Side-chain swaps in a minibinder against ThiS

The target is the ThiS protein.

Target sequence: MNLKINGNQIEVPASVKTVAELLTHLELDNRIVVVERNKDILQKDDHTDTSVFDGDQIEIVTFVGGG

Starting binder sequence: LEKKLAKALKKVGFRFSPEKVEIKFINPDNGKVIGRFERRSTSPMSKLRAYKILLVALQQIYDKYGKKWSKKKRRLIRRIIRLLKEVIKELEQ

The two are predicted to dock like this:
């Protein structure tokens, strides 16, 4: 499956089916992130219930900071 | 309404740049940067999108760090979240 993530074409395993699983694959599951899928801004609670499909445009805004 | 939001954001040391989606979260007690948005998109950024991103970020930051804050700071952040929801609602009309 190929996604456009932050302007880059990225191949992810077909086992990745949700935004939450995508974030785990990218090693971002422990970070504060804001995800847009096809220009739809997702709440954190939506990550587990939001599917990703081949060709989706994903924008990930990450926070860098101490905590 | 937007002016109230901007005033409240300044009290917590928050800087908003909709053109860049560069948001710094600053500890108002010591001026240290607690975190910042990092975005590498070429997509156009509207004020509405920027506010929606800010809302989602603040909710997550509150949920993760709110226990460490004073009661006053928690109230101020919750007020900012409420104001931000109202601004977004007006812009969507």
């Amino acid at each position: 499956m190929n996604l456009k993530i932050n302007g880059n074409q990225i191949e992810v395993p077909a086992s990745v089916k949700t935004v939450a699983e995508l974030l785990t694959h990218l090693e971002l599951d422990n970070r504060i992130v804001v995800v847009e899928r096809n220009k739809d801004i997702l709440q954190k609670d939506d990550h587990t219930d939001t599917s990703v499909f081949d060709g989706d445009q994903i924008e990930i805004v990450t926070f860098v900071g101490g905590g | 309404l937007e002016k109230k939001l901007a005033k409240a954001l300044k009290k917590v040391g928050f800087r908003f740049s909709p053109e860049k989606v560069e948001i710094k979260f600053i500890n108002p007690d010591n001026g240290k940067v607690i975190g910042r948005f990092e975005r590498r998109s070429t997509s156009p950024m509207s004020k509405l999108r920027a506010y929606k991103i800010l809302l989602v970020a603040l909710q997550q930051i509150y949920d993760k760090y709110g226990k460490k804050w004073s009661k006053k700071k928690r109230r101020l952040i919750r007020r900012i979240i409420r104001l931000l929801k109202e601004v977004i609602k007006e812009l969507e009309q």

All structures and outcomes below come from computational prediction, and none has been tested in the laboratory.

The first design makes the binder swaps R40Y/R49H/I53Y. At the outset, R40 grazes target N6, R49 forms a salt bridge with target E36, and I53 rests on target V34 and I41. The swaps are predicted to be tolerated, and the starting design remains the baseline. H49 hydrogen-bonds to target E36, Y53 lies against target V34 and V61, and Y40 makes little contact. Similar interactions probably replace those lost.

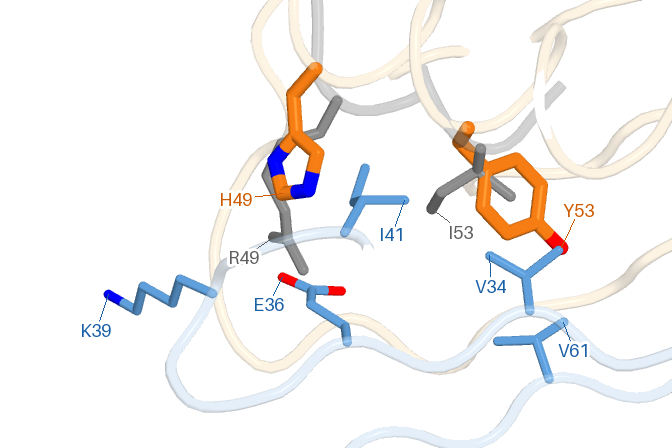
I53Y and R49H near target V34, E36, I41 and V61, with old side chains gray, new ones orange and target residues blue. In every panel, a dashed line is a polar contact in that particular model; the discussion ignores those that don't recur across predictions.

R36Y/E38G/I61R alters two binder residues whose backbones hydrogen-bond to the target, R36 to V64 and E38 to T62, along with I61, which contacts target I32. The predicted effect is negative, and the design has no reliable placement. Glycine may loosen the backbone pairing, and arginine is a poor match for a nonpolar partner.

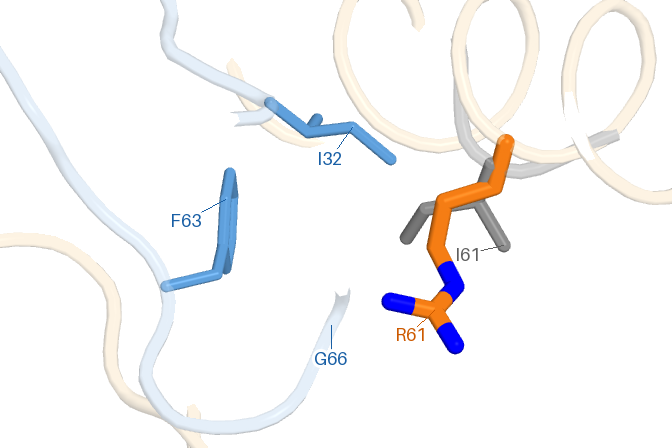
I61R beside target I32, F63 and G66.

In F25A/G35T/F37Y, the outgoing F25 touches target F63, G35 skims target F63 to G65, and F37 covers target V34, V61 and F63. Predicted binding is essentially unchanged, and the baseline stays. A25 loses contact and T35 adds little, but Y37 retains target F63 and binder I23 moves against it, perhaps in compensation.

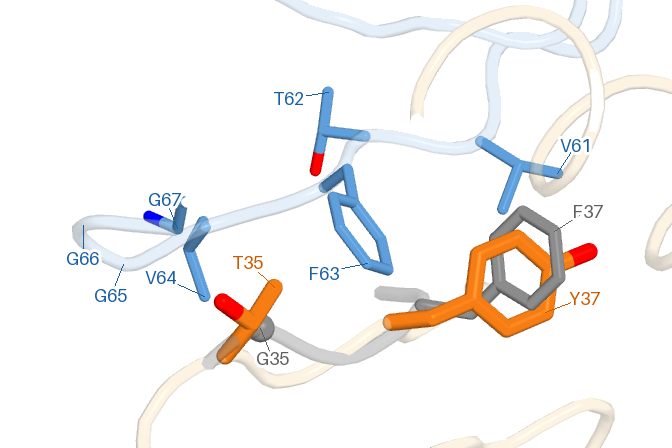
F37Y and G35T along target V61 to G67.

R36H/F37M/L55R replaces the R36 paired with target V64, the F37 covering target V34, V61 and F63, and L55, which has no lasting contact. This design is predicted to bind better and becomes the baseline. H36 keeps the backbone hydrogen bond and also nestles against target V64, M37 lies along target V61, T62 and F63, and R55 just reaches target Q43. A closer fit to the target strand may explain the gain, though no single swap can be credited.

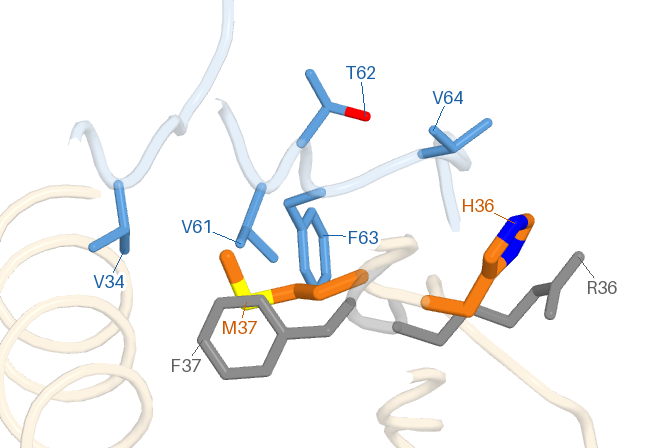
F37M and R36H with target V34 and V61 to V64.

Next comes I34L/L54V/V56A. Binder I34 brushes the target's G65 to G67 tail, L54 has no regular partner, and V56 touches target V34. The predicted effect is neutral, so the swaps are dropped. L34 stays peripheral, V54 remains out of contact, and A56 still reaches target V34, suggesting that a methyl group suffices there.

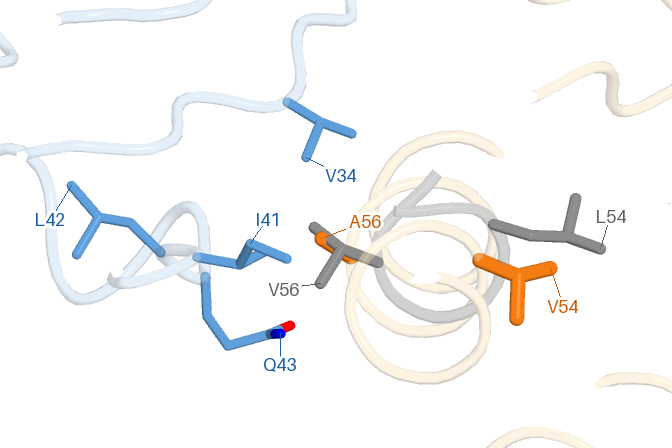
V56A and L54V with target V34, I41, L42 and Q43.

K52R/I53H/R55G targets the binder's second helix, where K52 leans on target I41, I53 contacts target V34, I41 and V61, and R55 grazes target Q43. The result is expected to be a weaker binder than the baseline. R52 keeps its partner, but H53 loses target V61 and G55 makes no stable contact. A polar ring on a nonpolar patch and a glycine within a helix are both plausible costs.

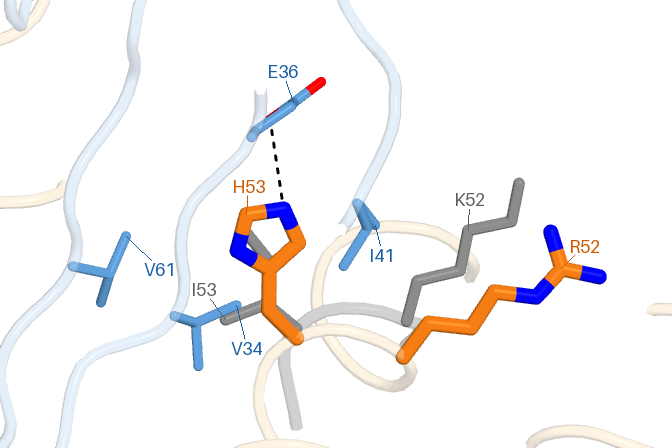
I53H and K52R facing target V34, E36, I41 and V61.

In G35F/H36Y/I53E, binder G35 lies loosely along target F63 to G65, H36 pairs with target V64, and I53 occupies the target's V34, I41 and V61 patch. The combination is predicted to be severely damaging, and no dependable binding arrangement emerges. E53 would bring a charge onto nonpolar surface, while the bulky rings might crowd the strand pairing.

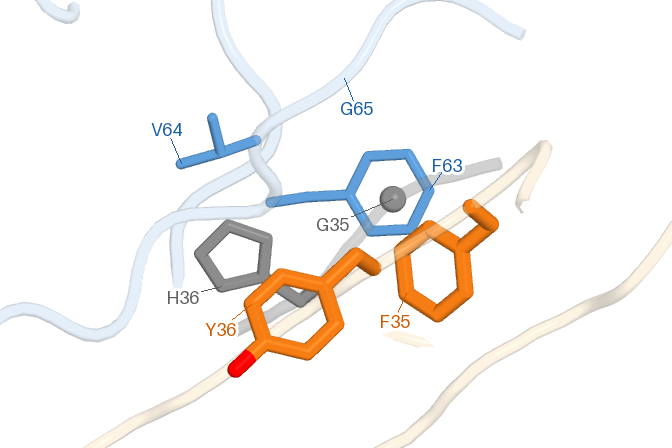
H36Y and G35F near target F63, V64 and G65, with the variant superimposed on the earlier design's pose.

K52I/I53V/Q60E changes K52, on target I41, and I53, on the same nonpolar patch, together with Q60, which sits against target I32 and K44 and hydrogen-bonds to the backbone of target V33. Binding is predicted to be worse. The new side chains keep the same neighbors, but the bond to target V33 disappears. Glutamate lacks the amide hydrogens that glutamine can donate, which may account for the loss.

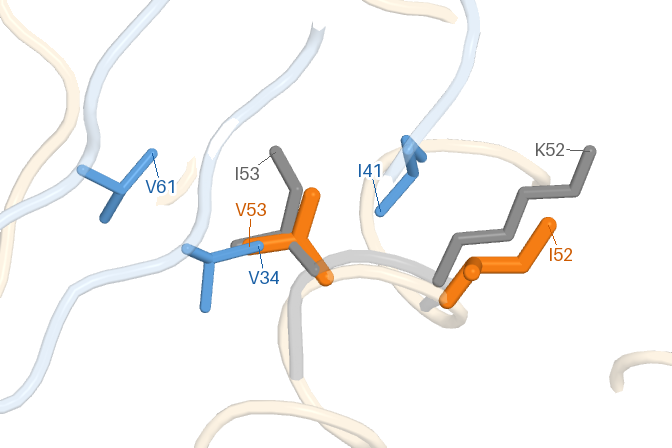
I53V and K52I against target V34, I41 and V61.

R39Y/K52L/A57E removes binder R39, which forms a salt bridge with target E59 and touches target V61, K52 beside target I41, and A57, marginally in contact with target V34. The predicted effect is strongly negative, leaving the binder's position unresolved. Tyrosine cannot supply the salt bridge, and E57 probably forces a charge into a tight, nonpolar space.

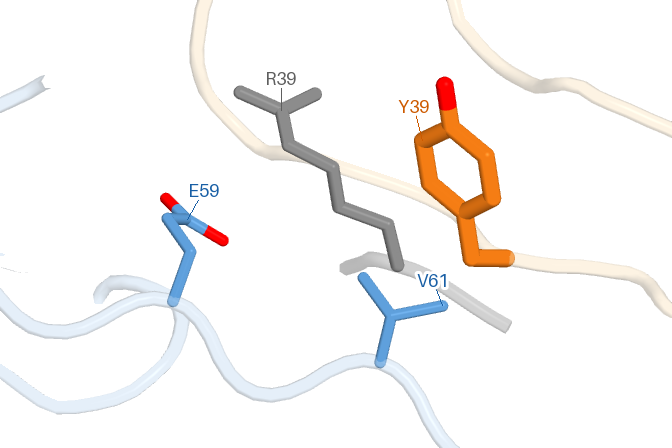
R39Y next to target E59 and V61.

For I34F/Q60Y/K64Q, the baseline has I34 near the target's glycine tail, Q60 bonded to the target V33 backbone, and K64 against target I32. The swaps are predicted to be damaging. F34 makes only glancing contact and Q64 retains target I32. Y60 still meets target I32 and K44 but lacks the hydrogen bond, a likely cost, and binder H36 no longer packs against target V64.

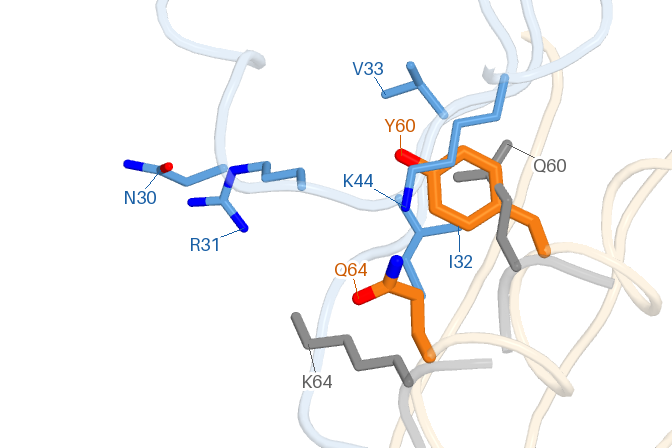
Q60Y and K64Q with target N30 to V33 and K44.

M37H/R49F/Y65L exchanges M37, lying along target V61 to F63, R49, salt-bridged to target E36, and Y65, resting on target I32. This design is predicted to bind worse. H37 holds only target V61, F49 touches target E36 and I41 without a polar bond, and L65 falls out of contact. Binder H36 also loses its backbone bond to target V64, so the strand pairing seems to suffer.

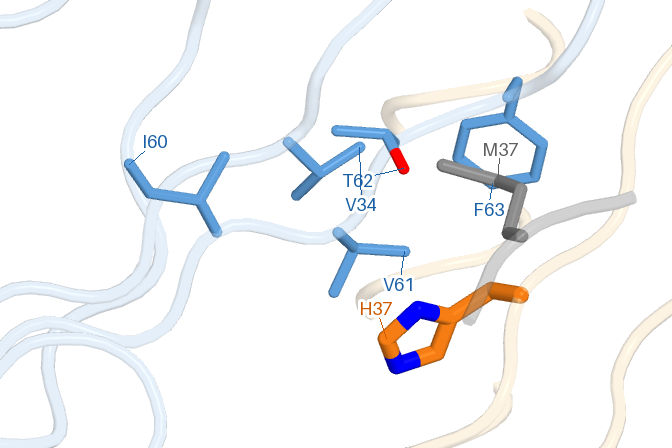
M37H among target V34 and I60 to F63.

I34S/H36E/S41L replaces I34 near the target's tail, H36 paired with target V64, and S41, which hydrogen-bonds to target E59. The changes are predicted to be tolerated, with no gain to carry forward. The binder shifts: S34 loses contact, E36 and L41 only graze their former partners, and binder A57 meets target F63. The contacts do not explain why these losses cost so little.

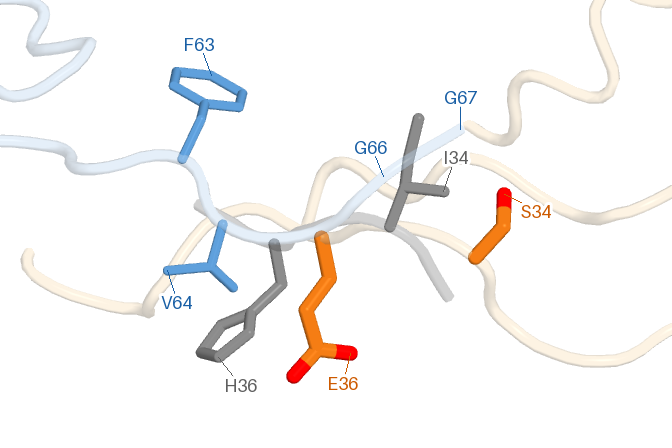
H36E and I34S near target F63, V64, G66 and G67.

In F25M/K52R/Q60F, the old residues are F25 on target F63, K52 on target I41, and Q60 bonded to target V33. A weaker binder is expected. M25 and R52 preserve their contacts, while F60 spreads across target I32, V33, K44 and H47 without the hydrogen bond. Broader packing apparently does not replace that polar link.

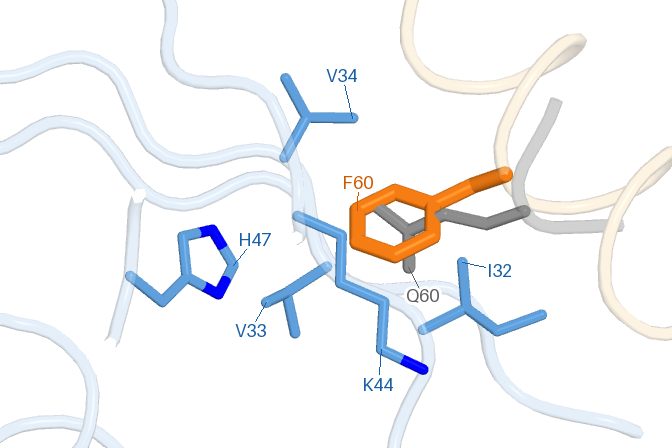
Q60F with target I32, V33, V34, K44 and H47.

R39K/V56A/K73L changes R39, which engages target E59 and V61, V56, which touches target V34, and K73, which has no persistent contact. The combination is predicted to be strongly advantageous and becomes the baseline. K39 trades the salt bridge for backbone hydrogen bonding with target T62, A56 keeps target V34, and L73 stays off the interface. Elsewhere, binder E38 gains a salt bridge with target R31, binder K32 reaches target G67, and binder I23 replaces F25 on target F63. A better-seated strand is a plausible cause, but no swap is tested alone.

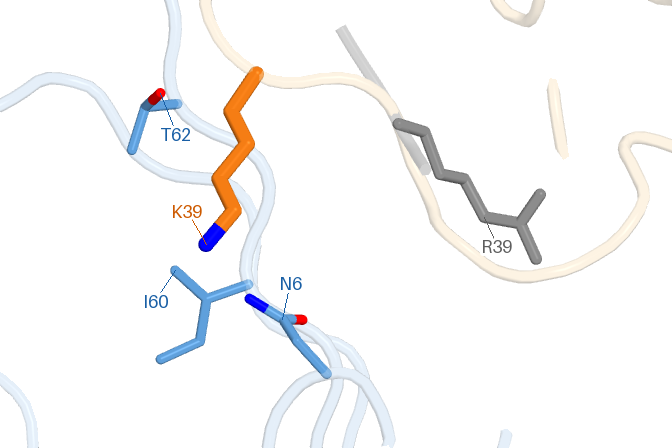
R39K near target N6, I60 and T62, with the old binder superimposed on the new pose.

H36N/K39L/I53V alters H36 and K39, whose backbones pair with target V64 and T62, and I53, now against target V34 and F63. Predicted binding is much worse. N36 and L39 lose those backbone bonds, V53 loses target F63, and binder E38 parts from target R31. The strand appears to slip from its improved position.

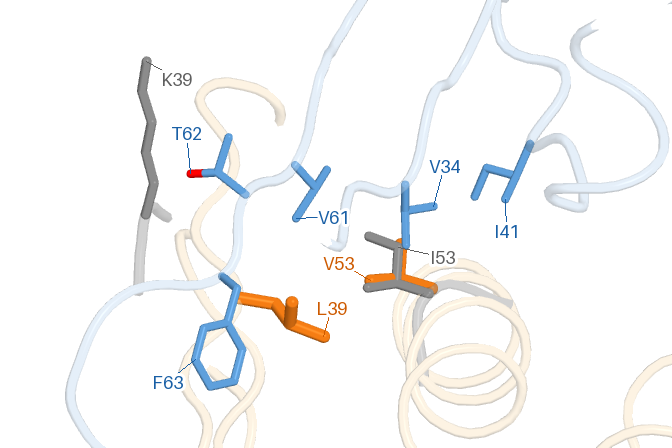
K39L and I53V with target V34, I41 and V61 to F63, the old binder overlaid on the new pose.

In I34V/I53T/K64I, binder I34 starts with a backbone hydrogen bond to target G66, I53 spans target V34 and F63, and K64 grazes target N30 and I32. The predicted effect is markedly negative. I64 settles against target I32, but binder V34 loses the G66 bond, T53 loses target F63, and the salt bridge to target R31 breaks. Threonine is probably too small and polar for this patch.

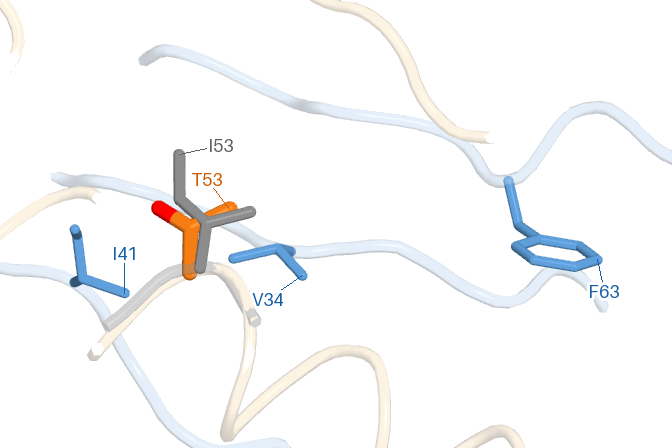
I53T facing target V34, I41 and F63.

H36R/E38K/Q60E replaces H36, paired with target V64, E38, which bridges to target R31 and pairs with target T62, and Q60, bonded to target V33. The design is expected to be a far weaker binder, and its placement is uncertain. K38 would put a positive charge near target R31, and E60 cannot donate the hydrogen bond, so the penalties may add up.

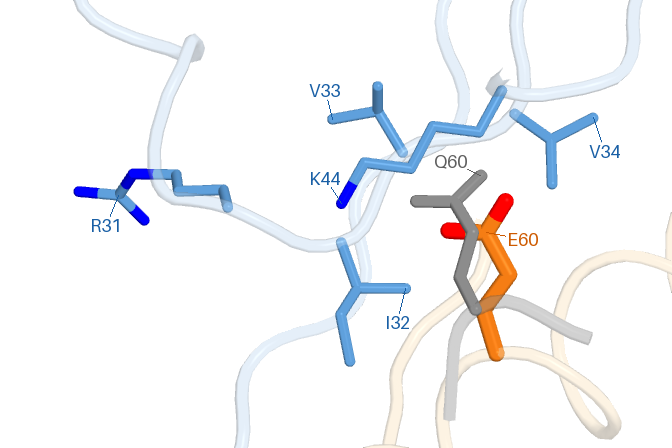
Q60E beside target R31 to V34 and K44.

I34V/E38K/R49L changes I34, bonded to target G66, E38, which holds target R31 and T62 to V64, and R49, salt-bridged to target E36 and E59. It is predicted to be highly damaging. Binder V34 keeps the G66 bond, but K38 merely skims target V61 and L49 rests on target I41. Binder K39 leaves its pairing with target T62 and bridges to target E36. Lost charge complementarity is the likely reason.

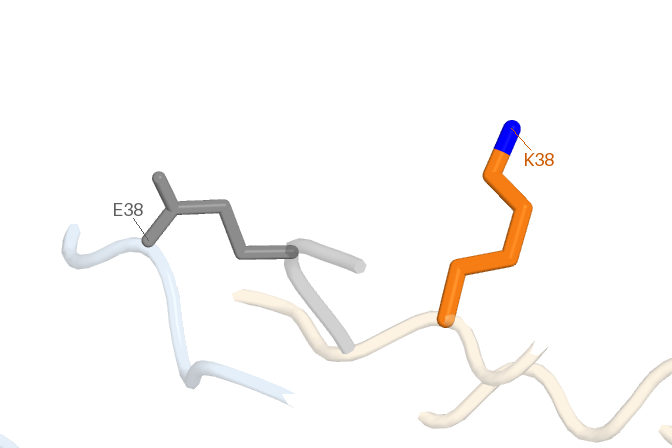
E38K with the old binder superimposed on the new pose and no target residue close enough to draw.

The best design overall carries R36H/F37M/L55R and R39K/V56A/K73L. It is predicted to bind far better than the starting design, with a confidently modelled interface.

Final binder sequence: LEKKLAKALKKVGFRFSPEKVEIKFINPDNGKVIGHMEKRSTSPMSKLRAYKILRAALQQIYDKYGKKWSKKLRRLIRRIIRLLKEVIKELEQ

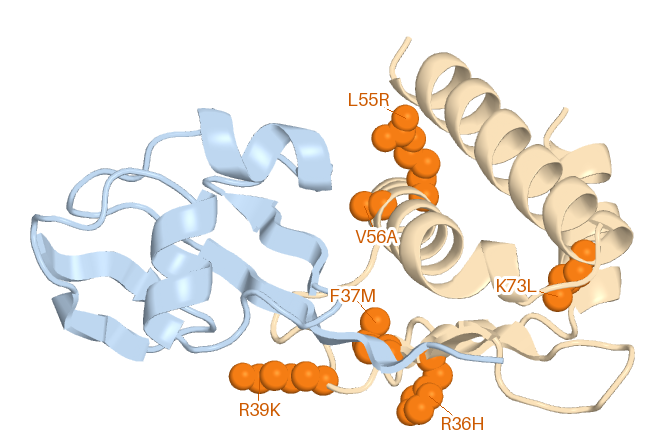
The whole final complex, with the target pale blue, the binder pale orange, and side chains that differ from the start as orange spheres.

The predictions favor a binder that pairs a strand with the target's C-terminal segment and lays a helix over the adjoining nonpolar surface. Because swaps are made in groups, preferences at single positions are inferences. Binder I34, H36, E38 and K39 supply backbone hydrogen bonds to target G66, V64 and T62. Binder I23, M37, I53, A56 and A57 cover target V34, V61 and F63, while I61 and Y65 cover target I32. Position 53 appears to want a substantial, mostly nonpolar side chain, and alanine suffices at 56.

Around this core, the predictions favor an acid at binder position 38 for target R31, arginine at 49 for target E36 and E59, small hydroxyl side chains at 41 to 43 for target E59, and glutamine at 60 for the target V33 backbone. They disfavor charge at 53, 57 or 61, smaller or more polar residues at 53, glycine or lysine at 38, and purely nonpolar residues at 49. Glutamate and aromatic rings at 60 also fare poorly, even when a ring touches more of the target.